Researcher: The target is a lipoprotein from Gemmata sp. JC673: MRLRIAFSLALAGALAVAGCGTKGDLAGGQVPVKGKVVGKEGKGVGPLAMRFYPTEPGRSNGTGESAADGTFSAKTSSTVDGLIPGKYKVTLAPLPKPGAAPVPIPAKYADESSSDLIVEVASGKDLTIELK

The starting minibinder is: QLIEFVKSQLEAENAEEQAEVLKILKERAKSEELRAWFEYVLKFYEEKKGSSKESYEWMFKPMFKYLLEWFLEELLEEEEEEEEQ

Predicted complex (target, then binder):
């Protein structure tokens, strides 16, 4: 049962990060980021690795992961949860997982120079990223 | 041995070294699904290594980590099977 071991290891890895930064809490003005990546028919898309690039200078890049159902959250770093409010360009890449074929992602979303996914991070605002 | 090698590579940060590790491990993956993912990620690395370094390394790094975790799981399952009979 390979999935049991992999899931346990992944959960343990997430727990191991709990001691760094203020318990995954916000720092420096970050707000919680959550949302969903959906395809053309509105169905969730994942699992995906996500990168958030600020469109304005002075903010750090962010990272995120979507689950298979498309739900995602984001961090500024391994120790700083959430993102500073503002607009971000998003890039996506499929994540390898047992039982999941590589998610077909249009190549333009895989590179900062070509991605046109723009989201606005704000307090209390859930995000929806629609793939075209 | 191989299990310890794979565990040590989970902390790797260099994309070129990570790609070489994937090439080595691909030949040892038993599942067709896992081999297909190794091929996909290696192709992704080769297509992107000339573009923005931060962009491709950021996306490639999570792919690499998930693949190694999956490969390690297969190795651990294989070890269990050998001990059972």
């Amino acid at each position: 049962m390979r999935l049991r071991i992999a899931f346990s290891l992944a959960l343990a890895g997430a727990l191991a990060v709990a001691g760094c930064g203020t318990k995954g809490d916000l720092a420096g003005g970050q707000v919680p980021v959550k949302g969903k990546v959906v395809g053309k028919e509105g169905k969730g898309v994942g699992p995906l690795a996500m990168r958030f690039y600020p469109t304005e200078p002075g903010r750090s890049n962010g990272t995120g992961e979507s689950a298979a159902d498309g739900t995602f959250s984001a961090k500024t770093s391994s120790t700083v949860d959430g993102l500073i409010p503002g607009k971000y360009k998003v890039t996506l890449a499929p994540l390898p997982k047992p039982g999941a074929a590589p998610v077909p992602i249009p190549a333009k979303y895989a590179d900062e120079s070509s991605s046109d996914l723009i989201v606005e991070v704000a307090s209390g605002k859930d995000l929806t990223i629609e793939l075209k | 041995q191989l299990i310890e090698f794979v565990k040590s590579q989970l902390e790797a940060e260099n994309a070129e070294e990570q790609a070489e590790v994937l090439k080595i491990l691909k030949e040892r993956a038993k599942s067709e699904e896992l081999r297909a993912w190794f091929e996909y990620v290696l192709k992704f690395y080769e297509e992107k290594k000339g573009s923005s370094k931060e962009s491709y390394e950021w996306m490639f790094k999570p792919m690499f980590k998930y693949l190694l975790e999956w490969f390690l799981e297969e190795l651990l399952e294989e070890e269990e099977e050998e001990e059972e009979q």

Every structure and outcome here is computed, and none comes from a binding measurement.

Would mutating the binder from W to Q at position 58 and Y to S at 66 disrupt binding?

Modeller: No, predicted binding improves, making this the current lead. The start has no reliable placement on the target. Now Q58 grazes target R51 and Y53, and S66 hydrogen-bonds to the backbone of target P96. Shedding aromatic bulk may let their helix settle, though neither mutation is tested alone.

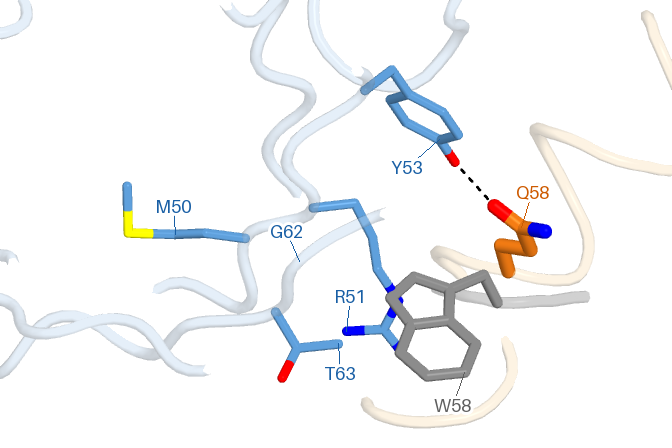
W to Q at position 58 near target R51 and Y53, with the old side chain gray, the new one orange and target residues blue. Only one of the repeated predictions is pictured each time, with dashes for its possible hydrogen bonds; only those that persist from model to model count as bonds in the text.

Researcher: Give me a call on W to Y at 37 with M to Y at 59: keep, cut, or indifferent?

Modeller: Cut; predicted binding worsens sharply, with no dependable pose. W37 lies against the target's proline-rich loop, from P94 to P102, and hydrogen-bonds to its A100 backbone. M59 covers target strand residues including A49 and A93. Tyrosine could be too small at the first site or too rigid at the second.

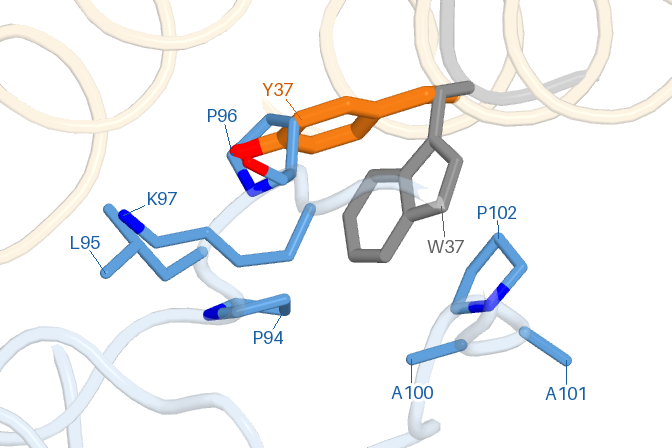
W to Y at position 37, overlaid on the earlier pose, near target P94, P96 and P102.

Researcher: What's the verdict on K to N at 48, S to D at 55 and L to E at 67?

Modeller: Very unfavourable: the predicted complex loses its defined arrangement. K48 only brushes the target, but S55 hydrogen-bonds to the target's E112 backbone beside D111, where aspartate would plausibly be repelled. Glutamate at 67 would also put charge where leucine meets target P96.

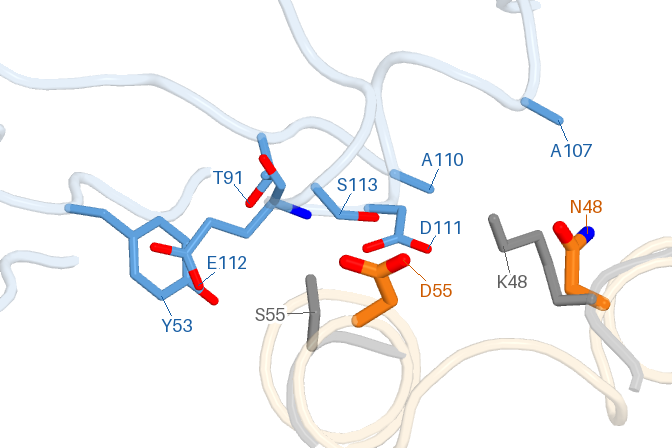
S to D at position 55 and K to N at 48, overlaid on the earlier pose, near target A110, D111 and E112.

Researcher: Does S to R at 51 with Y to W at 56 favour binding or disfavour it?

Modeller: Neither, by prediction, so the lead stands. R51 in the binder turns a glancing contact with target D111 into a salt bridge. W56 just reaches target A110 and D111, where tyrosine has no steady contact. Exposed salt bridges often gain little over hydration.

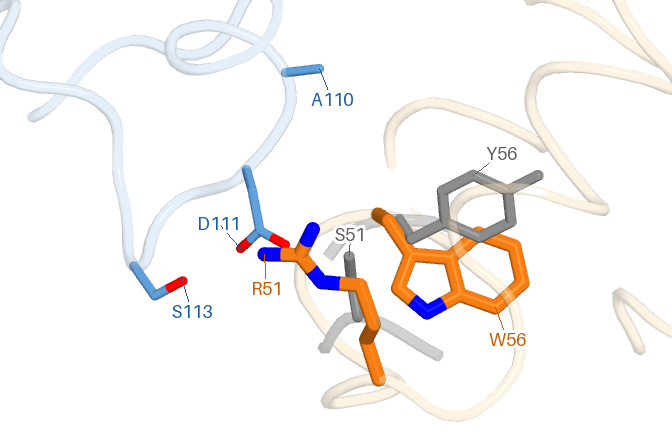
Y to W at position 56 and S to R at 51 near target A110 and D111.

Researcher: Do S to N at 51, M to F at 59 and E to F at 73 disrupt association?

Modeller: Yes, predicted association weakens and the placement becomes uncertain. Binder S51 and E73 have little or no target contact, so I suspect position 59, where a stiff ring may not fit methionine's space against the strands.

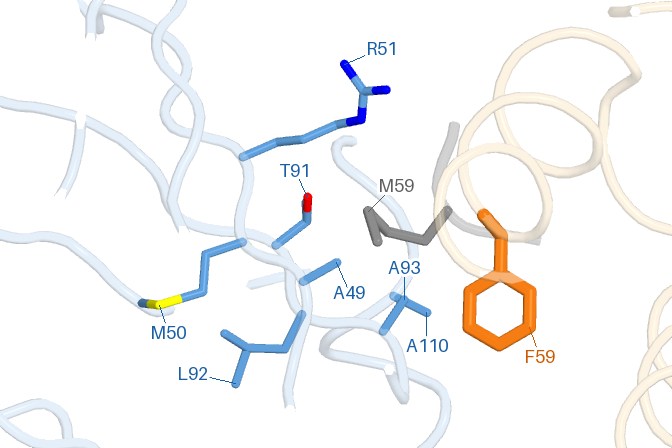
M to F at position 59 near target A49, R51 and A93.

Researcher: Would K to Q at 48, Y to W at 56 and P to M at 62 disrupt binding?

Modeller: No, modelled binding improves, and all three carry forward. M62 extends proline's contact with target A49 to R51, and may also steady the helix. W56 hydrogen-bonds through its backbone to target D111, binder S55 gains target Y53, and position 48 stays marginal. The credit can't be divided.

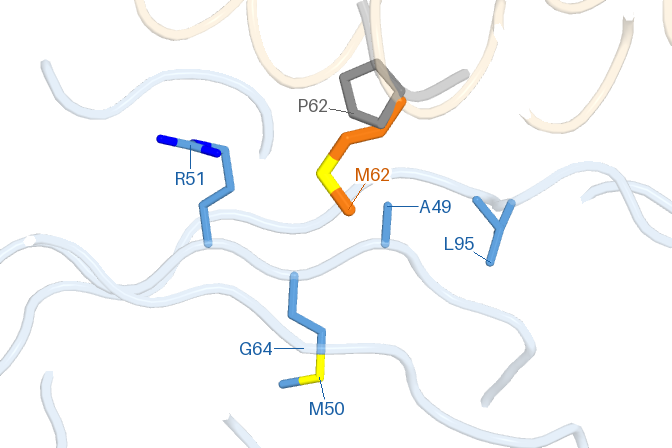
P to M at position 62 near target A49 and R51.

Researcher: Your call on K to I at 53 with E to D at both 79 and 83?

Modeller: Cut; predicted binding worsens. I53 meets target D111 and S113 just as lysine does, and the other positions make no steady contact, so the contacts don't explain it. Isoleucine may suit that polar patch poorly, or aspartate may weaken the helix.

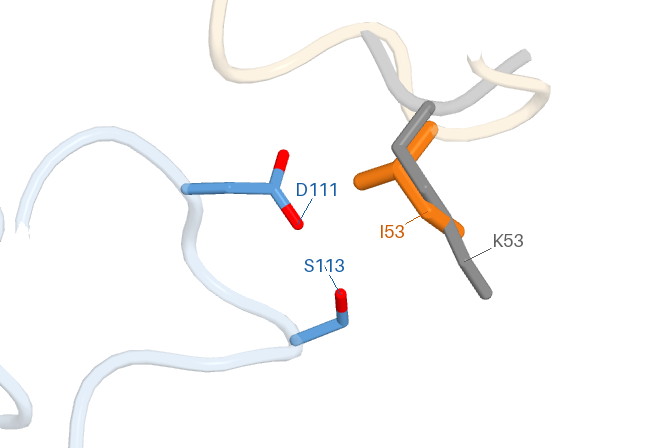
K to I at position 53 near target D111 and S113.

Researcher: What's the verdict on L to N at 67?

Modeller: Neutral in the prediction, and not adopted. Asparagine rests on target P96 as leucine does, so this site apparently needn't be hydrophobic.

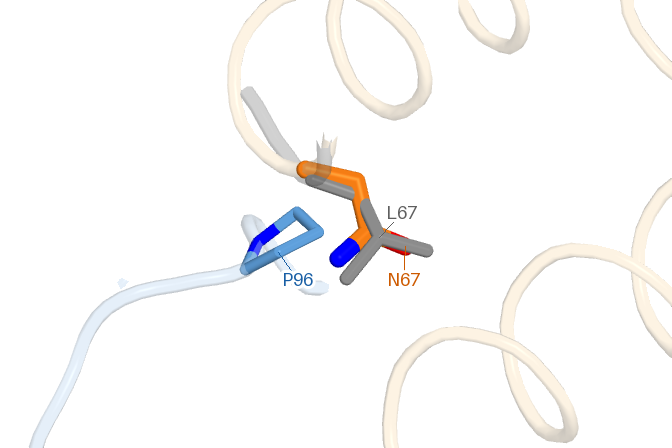
L to N at position 67 beside target P96.

Researcher: Does M to F at 63 favour binding or disfavour it?

Modeller: It strongly disfavours predicted binding, leaving no trustworthy pose. M63 fits against target A93, P94 and P96. This mutation stands alone, and suggests that the space takes a flexible chain but not a broad ring.

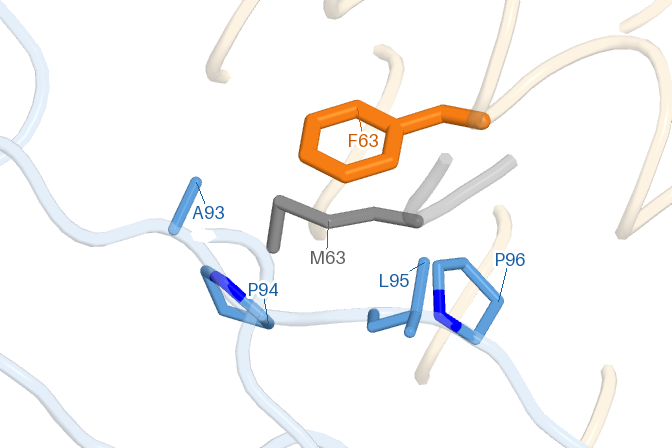
M to F at position 63 near target A93, P94 and P96.

Researcher: Does M to I at 59 disrupt association?

Modeller: No, computed association is promoted, and this becomes the current lead. Isoleucine keeps target A49, T91, L92 and A93 and trades R51 for M50, while binder F44 gains target A93. A compact, branched side chain probably seats better on the strands.

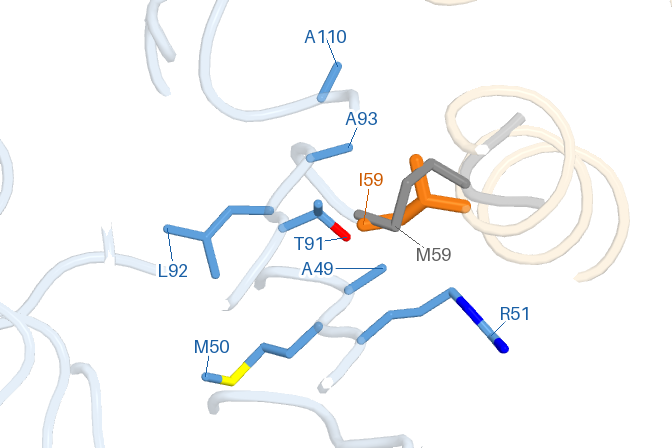
M to I at position 59 near target A49, M50 and A93.

Researcher: Would V to L at 41 with E to H at 54 disrupt binding?

Modeller: No, predicted binding is enhanced, and both stay. Before and after, position 41 only skims target P96, and 54 target D111. Binder Q58 gains packing on target Y53, while F44 loses target A93. Removing an acid near D111 may help, but the contacts give no clear reason.

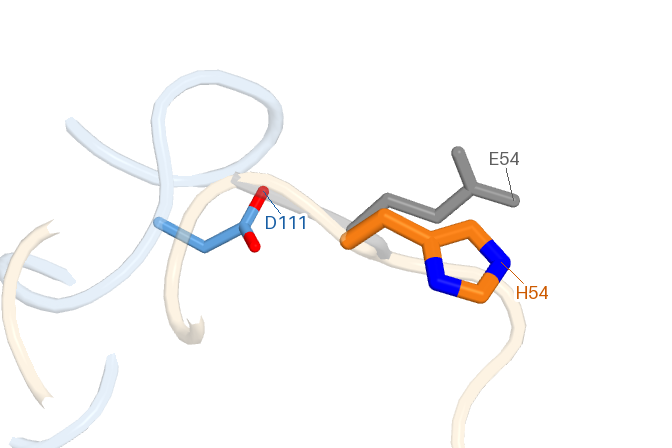
E to H at position 54 near target D111.

Researcher: Keep, cut, or indifferent on S to E at 8?

Modeller: Indifferent; predicted binding is flat, so the lead keeps serine. Neither residue engages the target from the binder's first helix.

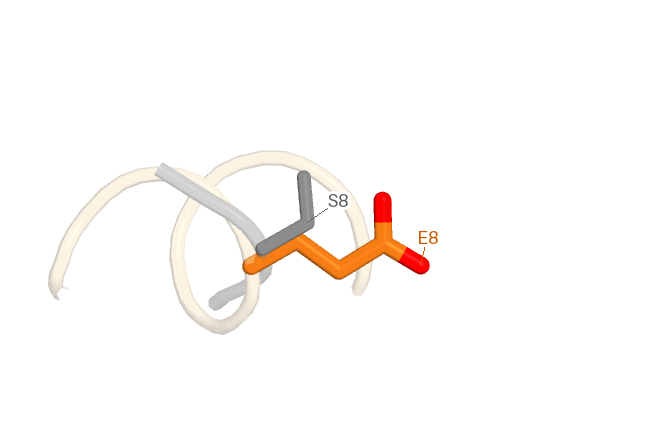
S to E at position 8, with no target residue close enough to draw.

Researcher: What's the verdict on W to L at 37, Y to L at 40 and I to L at 59?

Modeller: Unfavourable, with much weaker predicted binding. L37 loses target P94, L95 and A101 and the hydrogen bond to A100, and L40 loses P94. Binder E33 also leaves target P98, and Q58 loses its hydrogen bonds to target R51 and Y53. L59 keeps isoleucine's contacts, so the missing aromatics are the likelier cause: flat rings stack well on prolines.

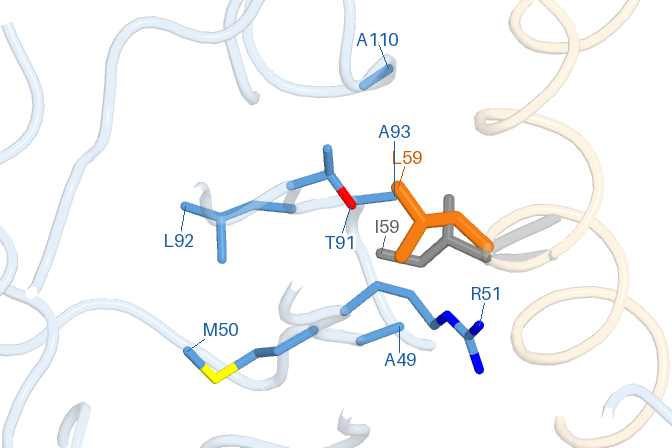
I to L at position 59, with the old binder overlaid on the new pose, near target A49, M50 and A93.

Researcher: Do K to S at 53, L to W at 67 and W to E at 70 favour binding or disfavour it?

Modeller: They heavily disfavour it in the prediction, and no convincing pose remains. W70 covers target P96, K97 and P98, which glutamate is unlikely to match, and W67 might crowd P96. Lysine's contact with target S113 seems a smaller loss.

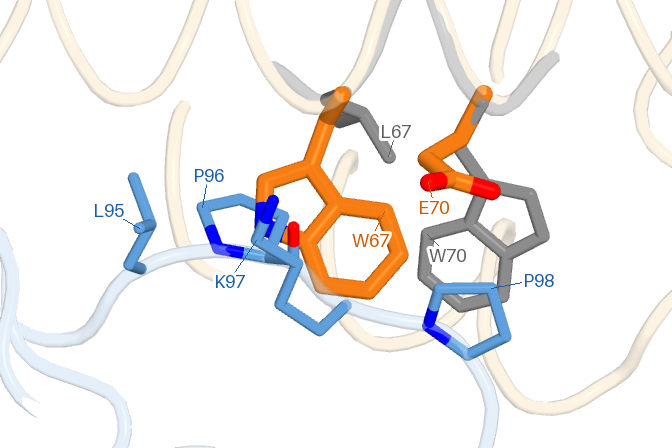
W to E at position 70 and L to W at 67, overlaid on the earlier pose, near target P96, K97 and P98.

Researcher: Do Q to M at 9 and S to R at 51 disrupt association?

Modeller: No, predicted association is about the same, and neither is kept. Position 9 stays out of contact. Unlike serine, the arginine lies against target D111 and hydrogen-bonds to S114, again without evident benefit.

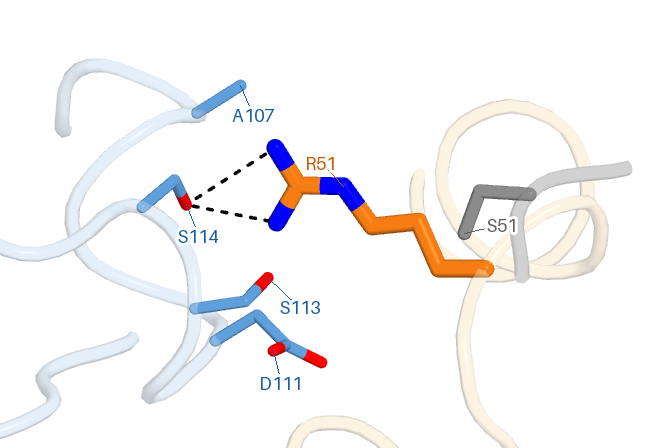
S to R at position 51 near target D111 and S114.

Researcher: Would A to I at 36, K to G at 53 and Q to E at 58 disrupt binding?

Modeller: No, they enhance predicted binding and are kept. I36 reaches target P102, which alanine doesn't, while G53 gives up lysine's packing on target S113. E58 stays against target R51, a plausible charge match, but loses glutamine's hydrogen bonds and its Y53 contact. Binder F44 regains target A93, and H54 forms a backbone hydrogen bond to target D111. No mutation can be singled out.

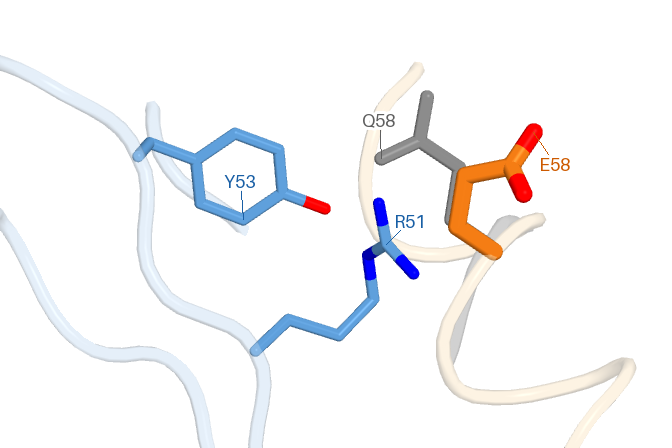
Q to E at position 58 near target R51 and Y53.

Researcher: Which design is best overall?

Modeller: That variant, with a confidently modelled interface and far better predicted binding than the start: QLIEFVKSQLEAENAEEQAEVLKILKERAKSEELRIWFEYLLKFYEEQKGSSGHSWEEIFKMMFKSLLEWFLEELLEEEEEEEEQ

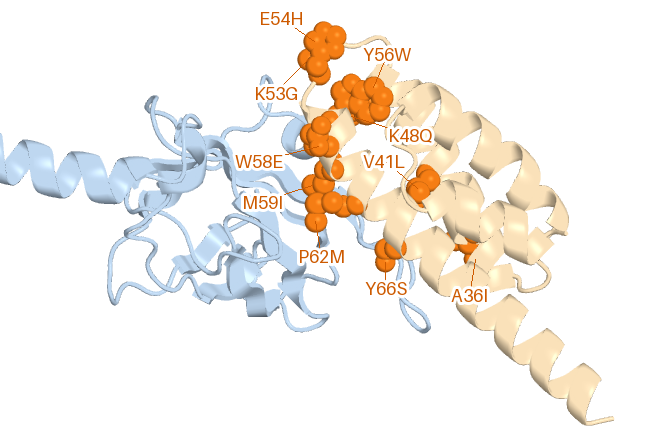
The final complex, with the target pale blue, the binder pale orange and side chains that differ from the start as orange spheres.

Researcher: What does this target want from a binder?

Modeller: The predictions favour surrounding its proline-rich loop with binder aromatics W37, Y40 and W70, supported by I36 and by backbone contacts from E33 and a small, polar S66. Against its strands, they favour aliphatic I59, M62 and M63, with F44 on target A93 and E58 beside target R51. Near target D111 and E112, they favour a small, neutral S55 and backbone hydrogen bonds from binder positions 54 to 56.

They argue most directly against phenylalanine at 63. Combined mutations also suggest avoiding rings at 59, smaller replacements for the loop-facing aromatics, and acids near target D111. Position 67 tolerates asparagine, and arginine at 51 brings no apparent gain.